# Tuning a minibinder against the HrpA C-terminal domain

Our target was an RNA helicase HrpA C-terminal domain-containing protein from Betaproteobacteria.

Here is the target sequence: MSEYTGLQKRLAGLKAYPDVLADLQGQLAGLLPKDFLVCFSWEQLAQFPRYLKAASVRLDKLRNNPARDAQLMAEWKSLANAWEREALNKRRAGVRDEQVESFRWLLEELRVGLYAQELKTPMPVSVKRLQKIWESRPR

The site combined a hydrophobic patch, made of target residues Y4, L32, F36, L37, W42, L45, F48, P49 and L52, with a loop carrying P33, K34 and D35. Every structure and outcome I describe came from computation, and nothing was measured in an assay.

We began with this 69-residue binder: SREILERQYRKLRRLSERVKGHEKYLKKLYKPWEKYDDNDDGDDDDDDDDEFFEALVELFFEIMEAMAQ

In silico complex, binder last:
Amino acid sequence: MSEYTGLQKRLAGLKAYPDVLADLQGQLAGLLPKDFLVCFSWEQLAQFPRYLKAASVRLDKLRNNPARDAQLMAEWKSLANAWEREALNKRRAGVRDEQVESFRWLLEELRVGLYAQELKTPMPVSVKRLQKIWESRPR
Amino acid sequence: SREILERQYRKLRRLSERVKGHEKYLKKLYKPWEKYDDNDDGDDDDDDDDEFFEALVELFFEIMEAMAQ
């Protein structure tokens, strides 16, 4: 059974934690649009098993400490929301902004670093580091 | 569209070339597609596309995880 199949089954039973369920459903929808194999690079696609493993690790830890999960989600969601608003604005304007587009992958690595630190990330990630990158991006 | 699905299937086939036993995974993915060949009008609805997409996702992760071992 793949990580994807296992994760989907666990999400089906996650109604007790609707904010976590919504967050992970949104993450999967963003990684797996209908054209995901052609719209993402092989370098990006190669990271997907690790991202889904991190989601599974998050669910393991959620069982034991849901307050910690909520605390972590509160720390990074403001940054993710700021990115999401800007990405939508650029899409509606028909503008491709490479700094905005690439930042989504740093947010995926941030999820790994916050929820599944043991899986490691290719560069140091934290809310503070990503906030600085976001605010100092060329405009 | 069917063209996008075919492109994704071809890209996934290229990825799977290095995975031992990939032909079983490809047959699993191809099986819903064979219904289309038997009856063009009856096999090309939204349910078939969703089933094909889910099989494609499952195969992708099985291949990627096998490659990581």

Its first helix lay along the target from D35 to W42, and its third helix covered much of the patch. A script made substitutions in the binder, and each design was compared with the parent sequence, meaning the best one up to that point.

## Around the target's W42 and P49

The first design combined L15→I and M67→I. In helix 1, L15 had rested against the target's W42, while M67 in helix 3 had no consistent partner. This variant was predicted to be a stronger binder than the parent sequence, and we kept both substitutions. I15 only grazed the target's L37, W42 and L45, and I67 still had no regular contact. Elsewhere, binder R18 settled against W42 and binder L56 left L37. Perhaps the branched isoleucine rearranged the packing around the tryptophan, but neither substitution was tested alone.

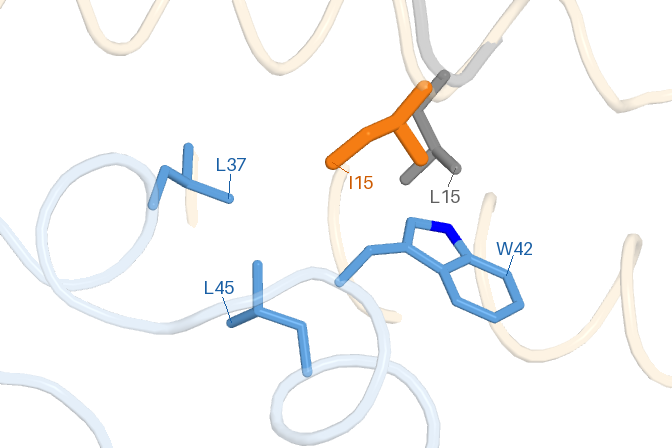
L15→I beside target L37, W42 and L45, with the old side chain gray, the new one orange and the target's residues blue. In every panel, a dashed line is a polar contact in that particular model; the text follows the consensus of the predictions, so the two can differ.

Next came R18→N and E58→Q. R18 had been lying on the target's W42, and E58, in helix 3, on the target's Y4. The pair was likely neutral for predicted binding, so the parent sequence stayed. N18 hardly reached W42, while Q58 maintained the contact with Y4. Apparently neither arginine's reach nor glutamate's charge was essential.

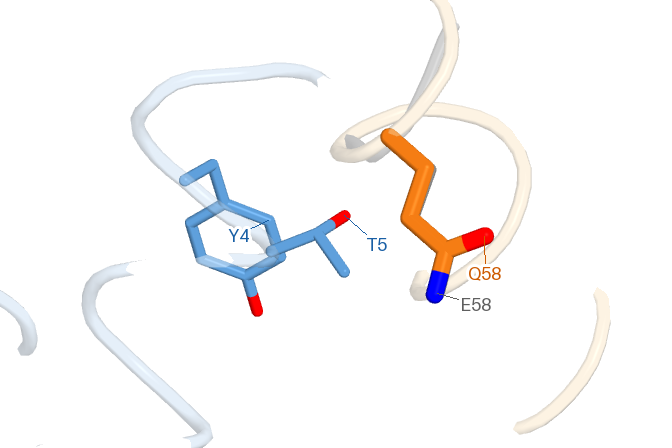
E58→Q beside target Y4 and T5.

We then had K31→R and M64→A. Binder K31, in helix 2, had no lasting target contact, whereas M64 in helix 3 touched the target's A46 and P49. In this variant, the modelled bond with the target was stronger than in the parent sequence, and both substitutions went forward. R31 stayed out of the interface, and A64 touched only P49. A small side chain may have let the helix sit more comfortably over the proline, although R31 could have helped indirectly.

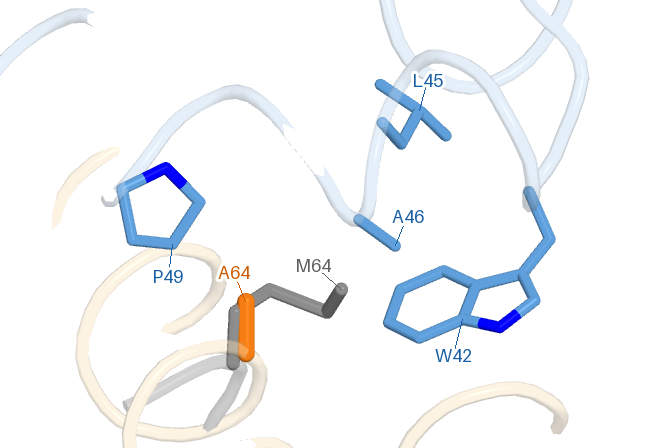
M64→A among target W42, L45, A46 and P49.

## The target's loop and the surface around Y4

Consider I4→L with V57→I. Binder I4, in helix 1, had leaned on the target's D35, and V57, in helix 3, on the target's Y4, L32 and F36. This pair tended to leave predicted binding alone and was not adopted. L4 reached K34 as well as D35, I57 retained valine's partners, and binder F53 lost the target's P33. Both places seemed to tolerate a similar aliphatic side chain.

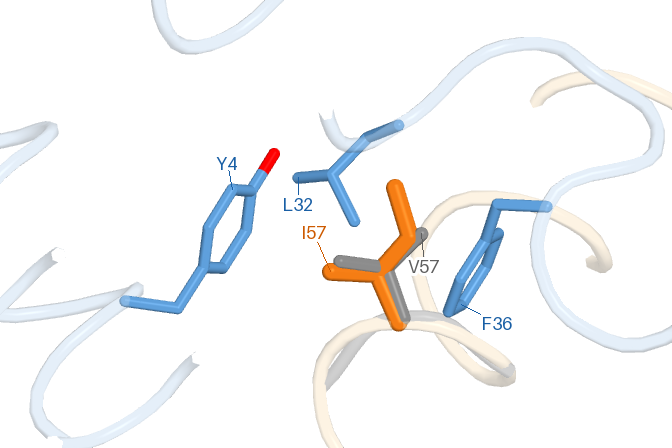
V57→I against target Y4, L32 and F36.

Another design paired R18→Y with V57→T, changing the residue on the target's W42 and the one against Y4, L32 and F36. It was predicted to be a far weaker binder than the parent sequence. T57 held the same partners, but Y18 had no stable contact. Binder I4 and Q8 both came off the target's D35, and Q8 lost its hydrogen bond to the K34 backbone. Helix 1 seemed to have loosened, though this design could not tell us which substitution was responsible.

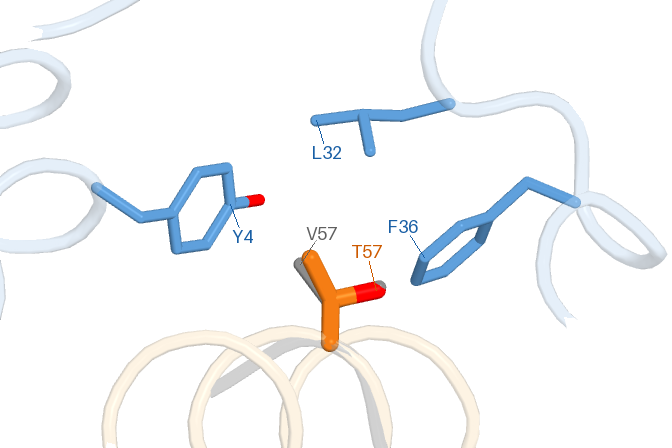
V57→T beside target Y4, L32 and F36.

Q8→F and L12→F both fell in helix 1. Q8 had hydrogen-bonded to the backbone of the target's K34, F36 and L37 while touching D35, L37 and V38, and L12 had rested on L37. The pair was likely very detrimental to predicted binding. F8 touched only L37, F12 had no regular partner, and binder F53 picked up the target's L32. A phenyl ring cannot replace an amide's hydrogen bonds, which probably mattered, and the bulk of F12 may have added to the cost.

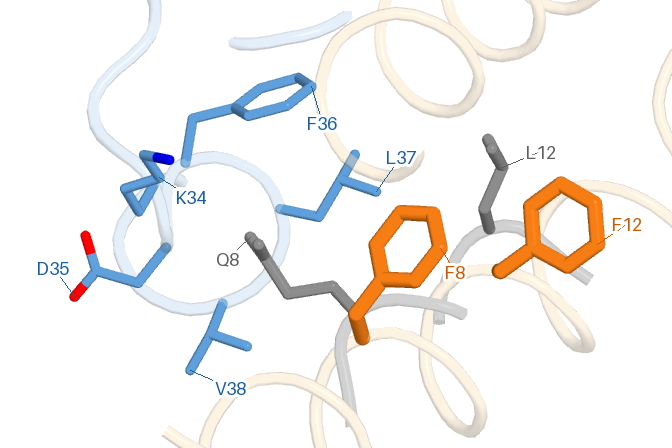
Q8→F and L12→F beside target K34, D35, F36, L37 and V38.

Then we saw R18→Q with E54→L. R18 had contacted the target's W42, and E54 in helix 3 had both packed against and hydrogen-bonded to the target's Y4. Here the modelled bond with the target was about as strong as in the parent sequence, which we retained. Q18 still lay on W42, L54 merely brushed Y4, and binder E58 lost Y4 too. I inferred that these glutamate contacts were dispensable, at least alongside Q18.

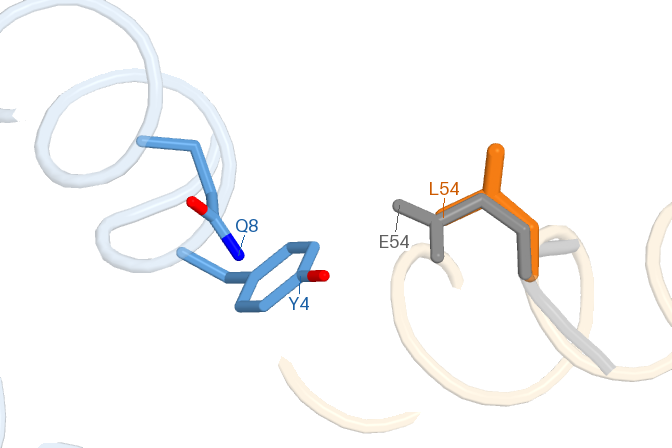
E54→L beside the target's Y4 and Q8.

Now take L12→M with F61→V. L12 had touched the target's L37, and F61 in helix 3 had nestled among the target's Y4, L32, F48, P49 and L52. This combination worsened predicted binding greatly. M12 stayed on L37, but V61 reached only the target's S2. Binder E65 lost its packing on S2 and E3, and E58 traded Y4 for a hydrogen bond to T5. New contacts from binder F53 to L32 and L56 to L37 did not compensate. Most likely, valine was too small to fill the hollow the ring had occupied.

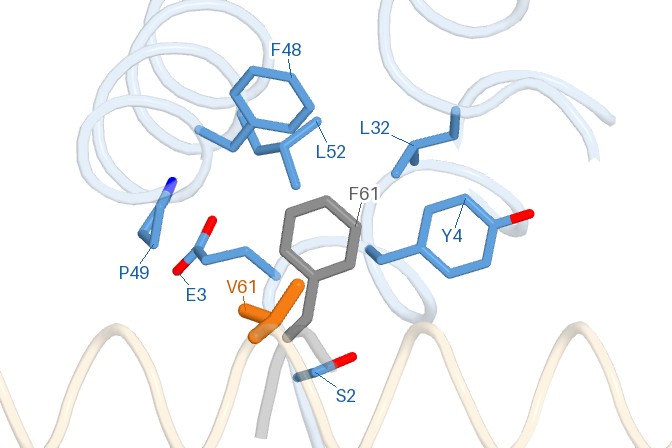
F61→V among target S2, E3, Y4, L32, F48, P49 and L52.

## Helix 1 and the margins of the interface

The next design carried I4→M and I67→R. Binder I4 had touched the target's D35, and I67 had by now come to rest on W42. The variant was predicted to be a weaker binder than the parent sequence. M4 added the target's V38, R67 remained on W42, and binder R18 lost that tryptophan. The two arginines may have competed for the ring, although a cost from the flexible methionine was also possible.

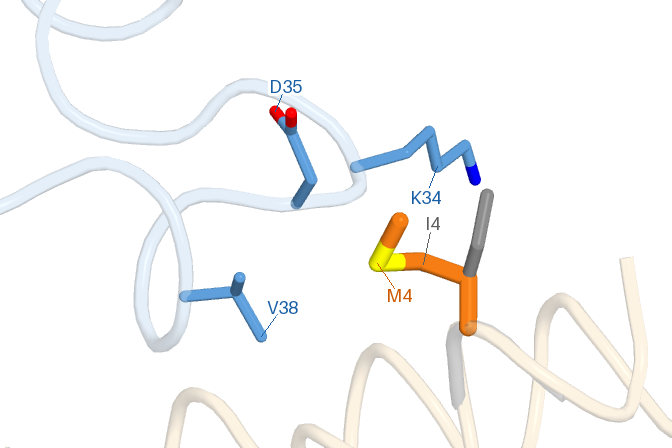
I4→M beside target K34, D35 and V38.

R7→A then arrived with V57→T. In helix 1, R7 had only skimmed the target's V38, while V57 sat against Y4, L32 and F36. The pair was likely beneficial for predicted binding, and it became part of the parent sequence. A7 and T57 had the same partners as before, so the contacts did not explain the gain. Alanine may have steadied the helix. Notice that V57→T had also accompanied R18→Y: either tyrosine caused that earlier loss, or threonine worked well only once R7 was gone.

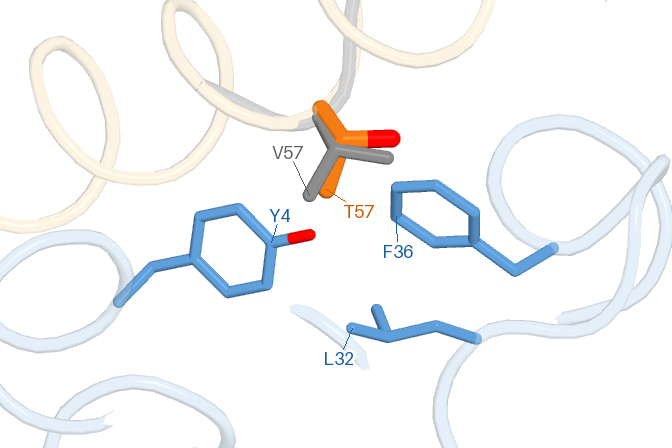
V57→T with target Y4, L32 and F36.

We moved on to A7→R and R18→M, where A7 had grazed the target's V38 and R18 had lain on W42. The modelled bond with the target was far weaker than in the parent sequence. The binder shifted, and neither new residue held a contact. Binder Y9 met the target's W42 and L45, and E17 met V38, while I4 and Q8 left D35 and Q8 lost its hydrogen bond to K34. Those losses echoed the R18→Y design. Both designs had a less polar residue at 18, and both combined R7 with T57, so either explanation remained open.

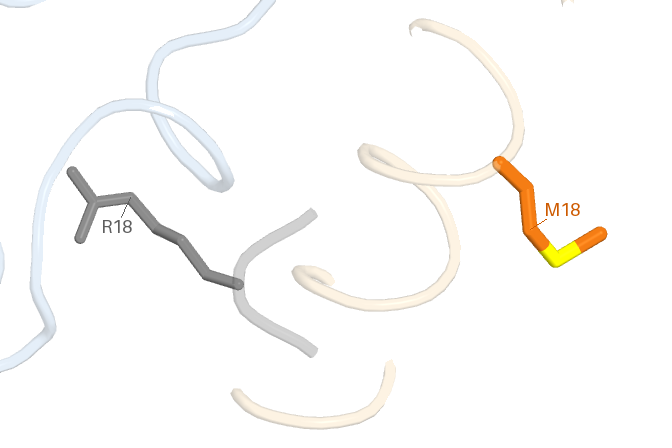
R18→M with the old binder laid onto the new pose, and no target residue close enough to draw.

Consider Q8→E with T57→V. Q8 had been hydrogen-bonded to the target's K34, F36 and L37 backbone, and T57 had touched Y4, L32 and F36. Together they worsened predicted binding sharply. V57 made the same contacts, but E8 retained only packing on L37. Valine had served in earlier parent sequences, so I suspected the glutamate. It has nearly glutamine's shape, but it cannot donate hydrogen bonds to backbone carbonyls, and it brings a negative charge near the target's D35.

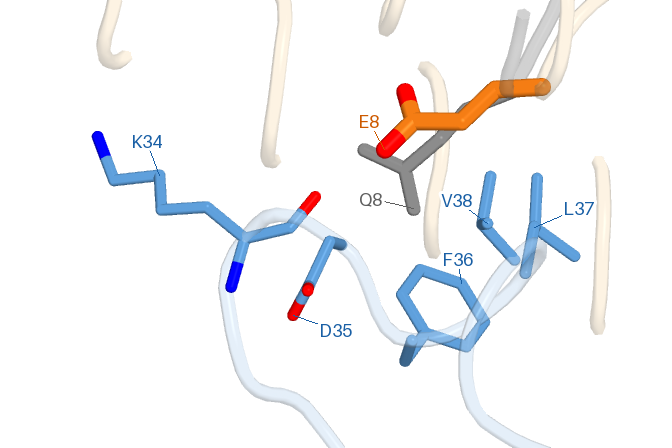
Q8→E beside target K34, D35, F36, L37 and V38.

F53→W and E65→N lay toward opposite ends of helix 3. F53 had covered the target's P33, K34 and F36. E65 had touched S2, E3 and P49 and hydrogen-bonded to the E3 backbone. This variant was predicted to bind more weakly than the parent sequence. W53 exchanged P33 for L32 and gained a hydrogen bond to the K34 backbone, while N65 held only P49. Binder E58 moved from Y4 to a hydrogen bond with T5. Asparagine was probably too short to reach the target's N-terminus, though the larger ring may also have nudged the helix.

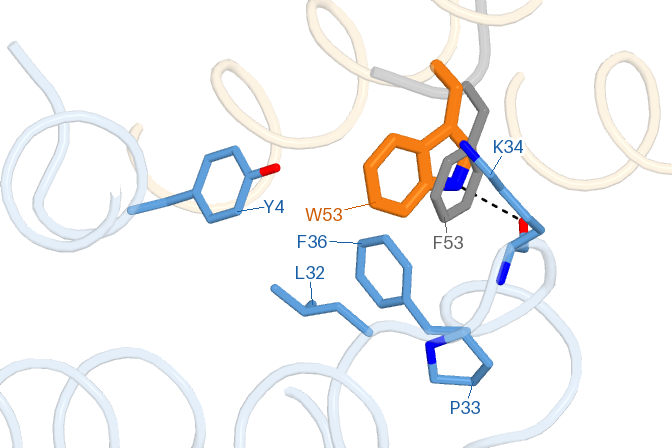
F53→W beside target Y4, L32, P33, K34 and F36.

G21→K and Q69→A changed two binder loop residues, neither in regular contact with the target. The pair was likely highly detrimental to predicted binding. No reliable bound arrangement emerged, so contacts offered no explanation. Glycine can adopt backbone angles that other residues resist, and the turn after helix 1 may have depended on that.

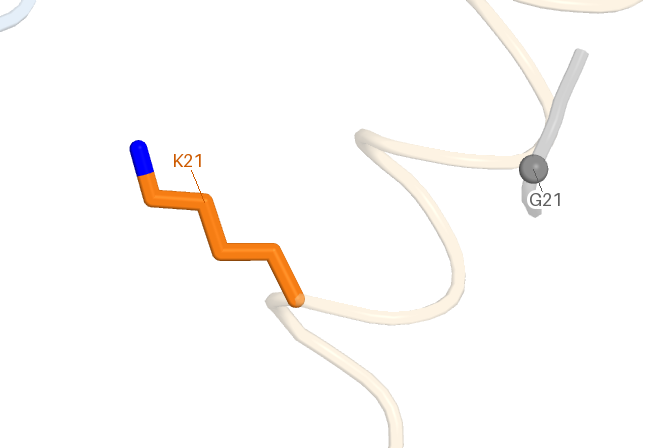
G21→K with the variant laid onto the earlier design's pose, and no target residue near enough to show.

## The hydrophobic patch beneath helix 3

Q8→V came with F61→L. Q8 had held the backbone of the target's loop, and F61 had filled the hollow formed by Y4, L32, F48, P49 and L52. The modelled bond with the target was much weaker than in the parent sequence, and the binder could not be placed with confidence. Valine offered no side-chain hydrogen bonds and leucine offered less surface than phenylalanine, so either could have been responsible.

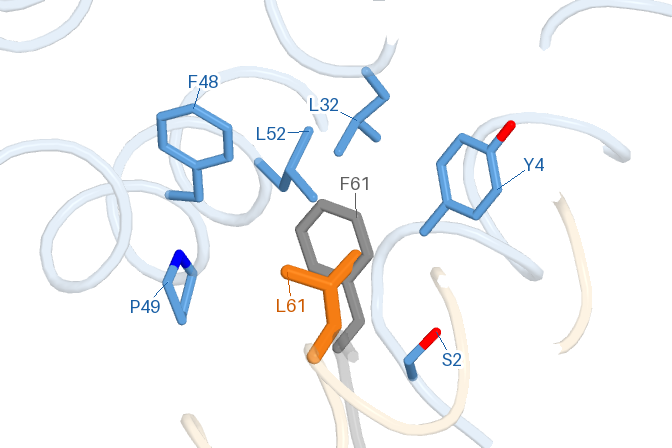
F61→L among target S2, Y4, L32, F48, P49 and L52.

Take E54→K with T57→W. E54 had hydrogen-bonded to the target's Y4, and T57 had fitted against Y4, L32 and F36. This pair worsened predicted binding severely and left the docking uncertain. Position 57 had accommodated valine, isoleucine and threonine, so tryptophan was plausibly too large. The charge reversal at 54 might have contributed, even though leucine had been tolerated there.

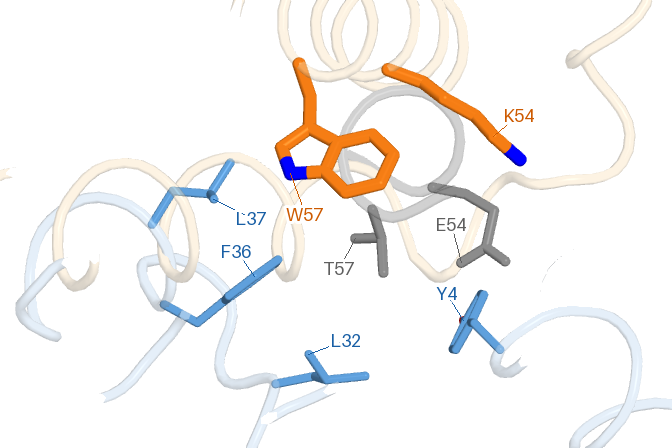
T57→W and E54→K beside target Y4, L32, F36 and L37.

In the design with I4→Q and F61→R, binder I4 gave up its place on the target's D35, and F61 its place among Y4, L32, F48, P49 and L52. The variant was predicted to be a far weaker binder than the parent sequence, with no dependable pose. Burying a charge among hydrophobic residues is costly, which made R61 the likelier cause, although Q4 was never tested separately.

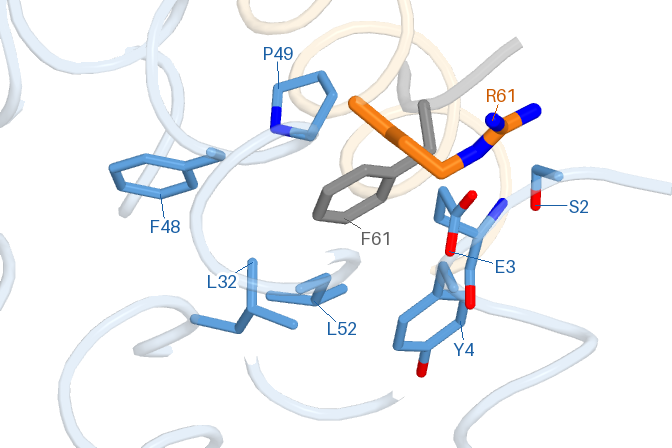
F61→R with the variant laid onto the earlier design's pose, showing target S2, E3, Y4, L32, F48, P49 and L52.

F61→Y was paired with E65→K. F61 had occupied that same hollow, and E65 had hydrogen-bonded to the target's E3 backbone while touching S2 and P49. These substitutions were likely very harmful to predicted binding, and the complex was too uncertain for us to read contacts. The tyrosine hydroxyl may have found no room or partner, and lysine could not accept a hydrogen bond as glutamate can.

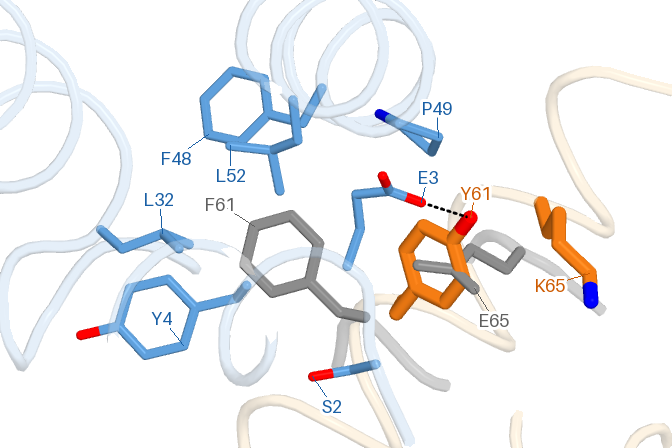
F61→Y and E65→K beside target S2, E3, Y4, L32, F48, P49 and L52.

We also had F60→L with E62→R, both in helix 3. F60 had packed against the target's F36, L37, L45 and F48, while E62 only brushed S2. The modelled bond with the target was far weaker than in the parent sequence, and no convincing placement was found. Losing a ring from the middle of the patch seemed the likelier reason, but I could not exclude the charge reversal.

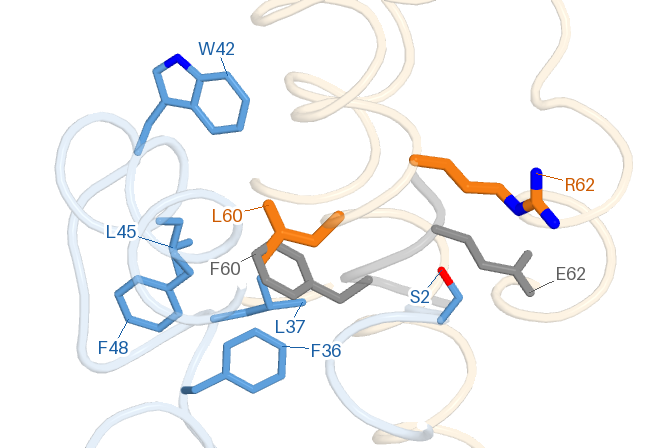
F60→L and E62→R beside target S2, F36, L37, W42, L45 and F48.

## What the target's surface wanted

The best design overall carried R7→A, L15→I, K31→R, V57→T, M64→A and M67→I. It was predicted to bind far better than the starting design, with a confidently modelled interface.

Here is its sequence: SREILEAQYRKLRRISERVKGHEKYLKKLYRPWEKYDDNDDGDDDDDDDDEFFEALTELFFEIAEAIAQ

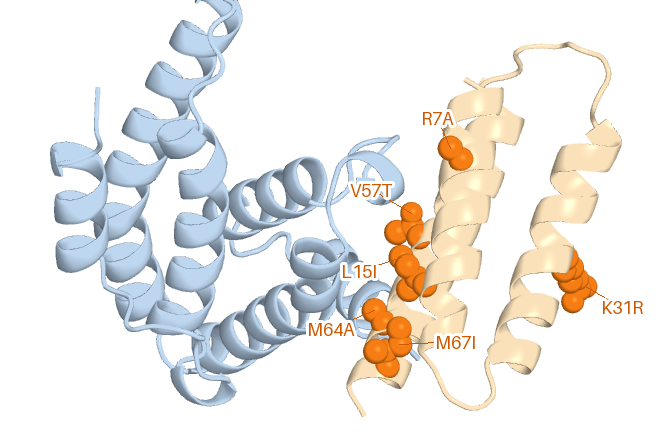
The whole final complex, with the target pale blue, the binder pale orange and the side chains that differ from the start as orange spheres.

Remember that substitutions always came in pairs, so lessons about single positions are inferences. The predictions favored glutamine at binder position 8, where its amide could hydrogen-bond to the target's K34, F36 and L37 backbone. They also favored phenylalanines at 60 and 61, filling the hydrophobic patch. Every design that replaced any of these residues was predicted to bind far more weakly.

Around those anchors, the predictions favored a compact, branched side chain at binder position 57, alanine at 7 and 64, and isoleucine at 15 and 67 near the target's W42. They supported retaining F53 over the target's loop and E65 at its N-terminus. Position 18 accepted arginine, asparagine or glutamine, and 54 and 58 each tolerated an uncharged replacement.

The predictions argued against a smaller, charged or hydroxyl-bearing residue at 61, a hydrophobic or acidic one at 8, and tryptophan at 57. More tentatively, they discouraged tyrosine or methionine at 18, arginine at 67, and replacing G21, even though that glycine made no steady contact with the target.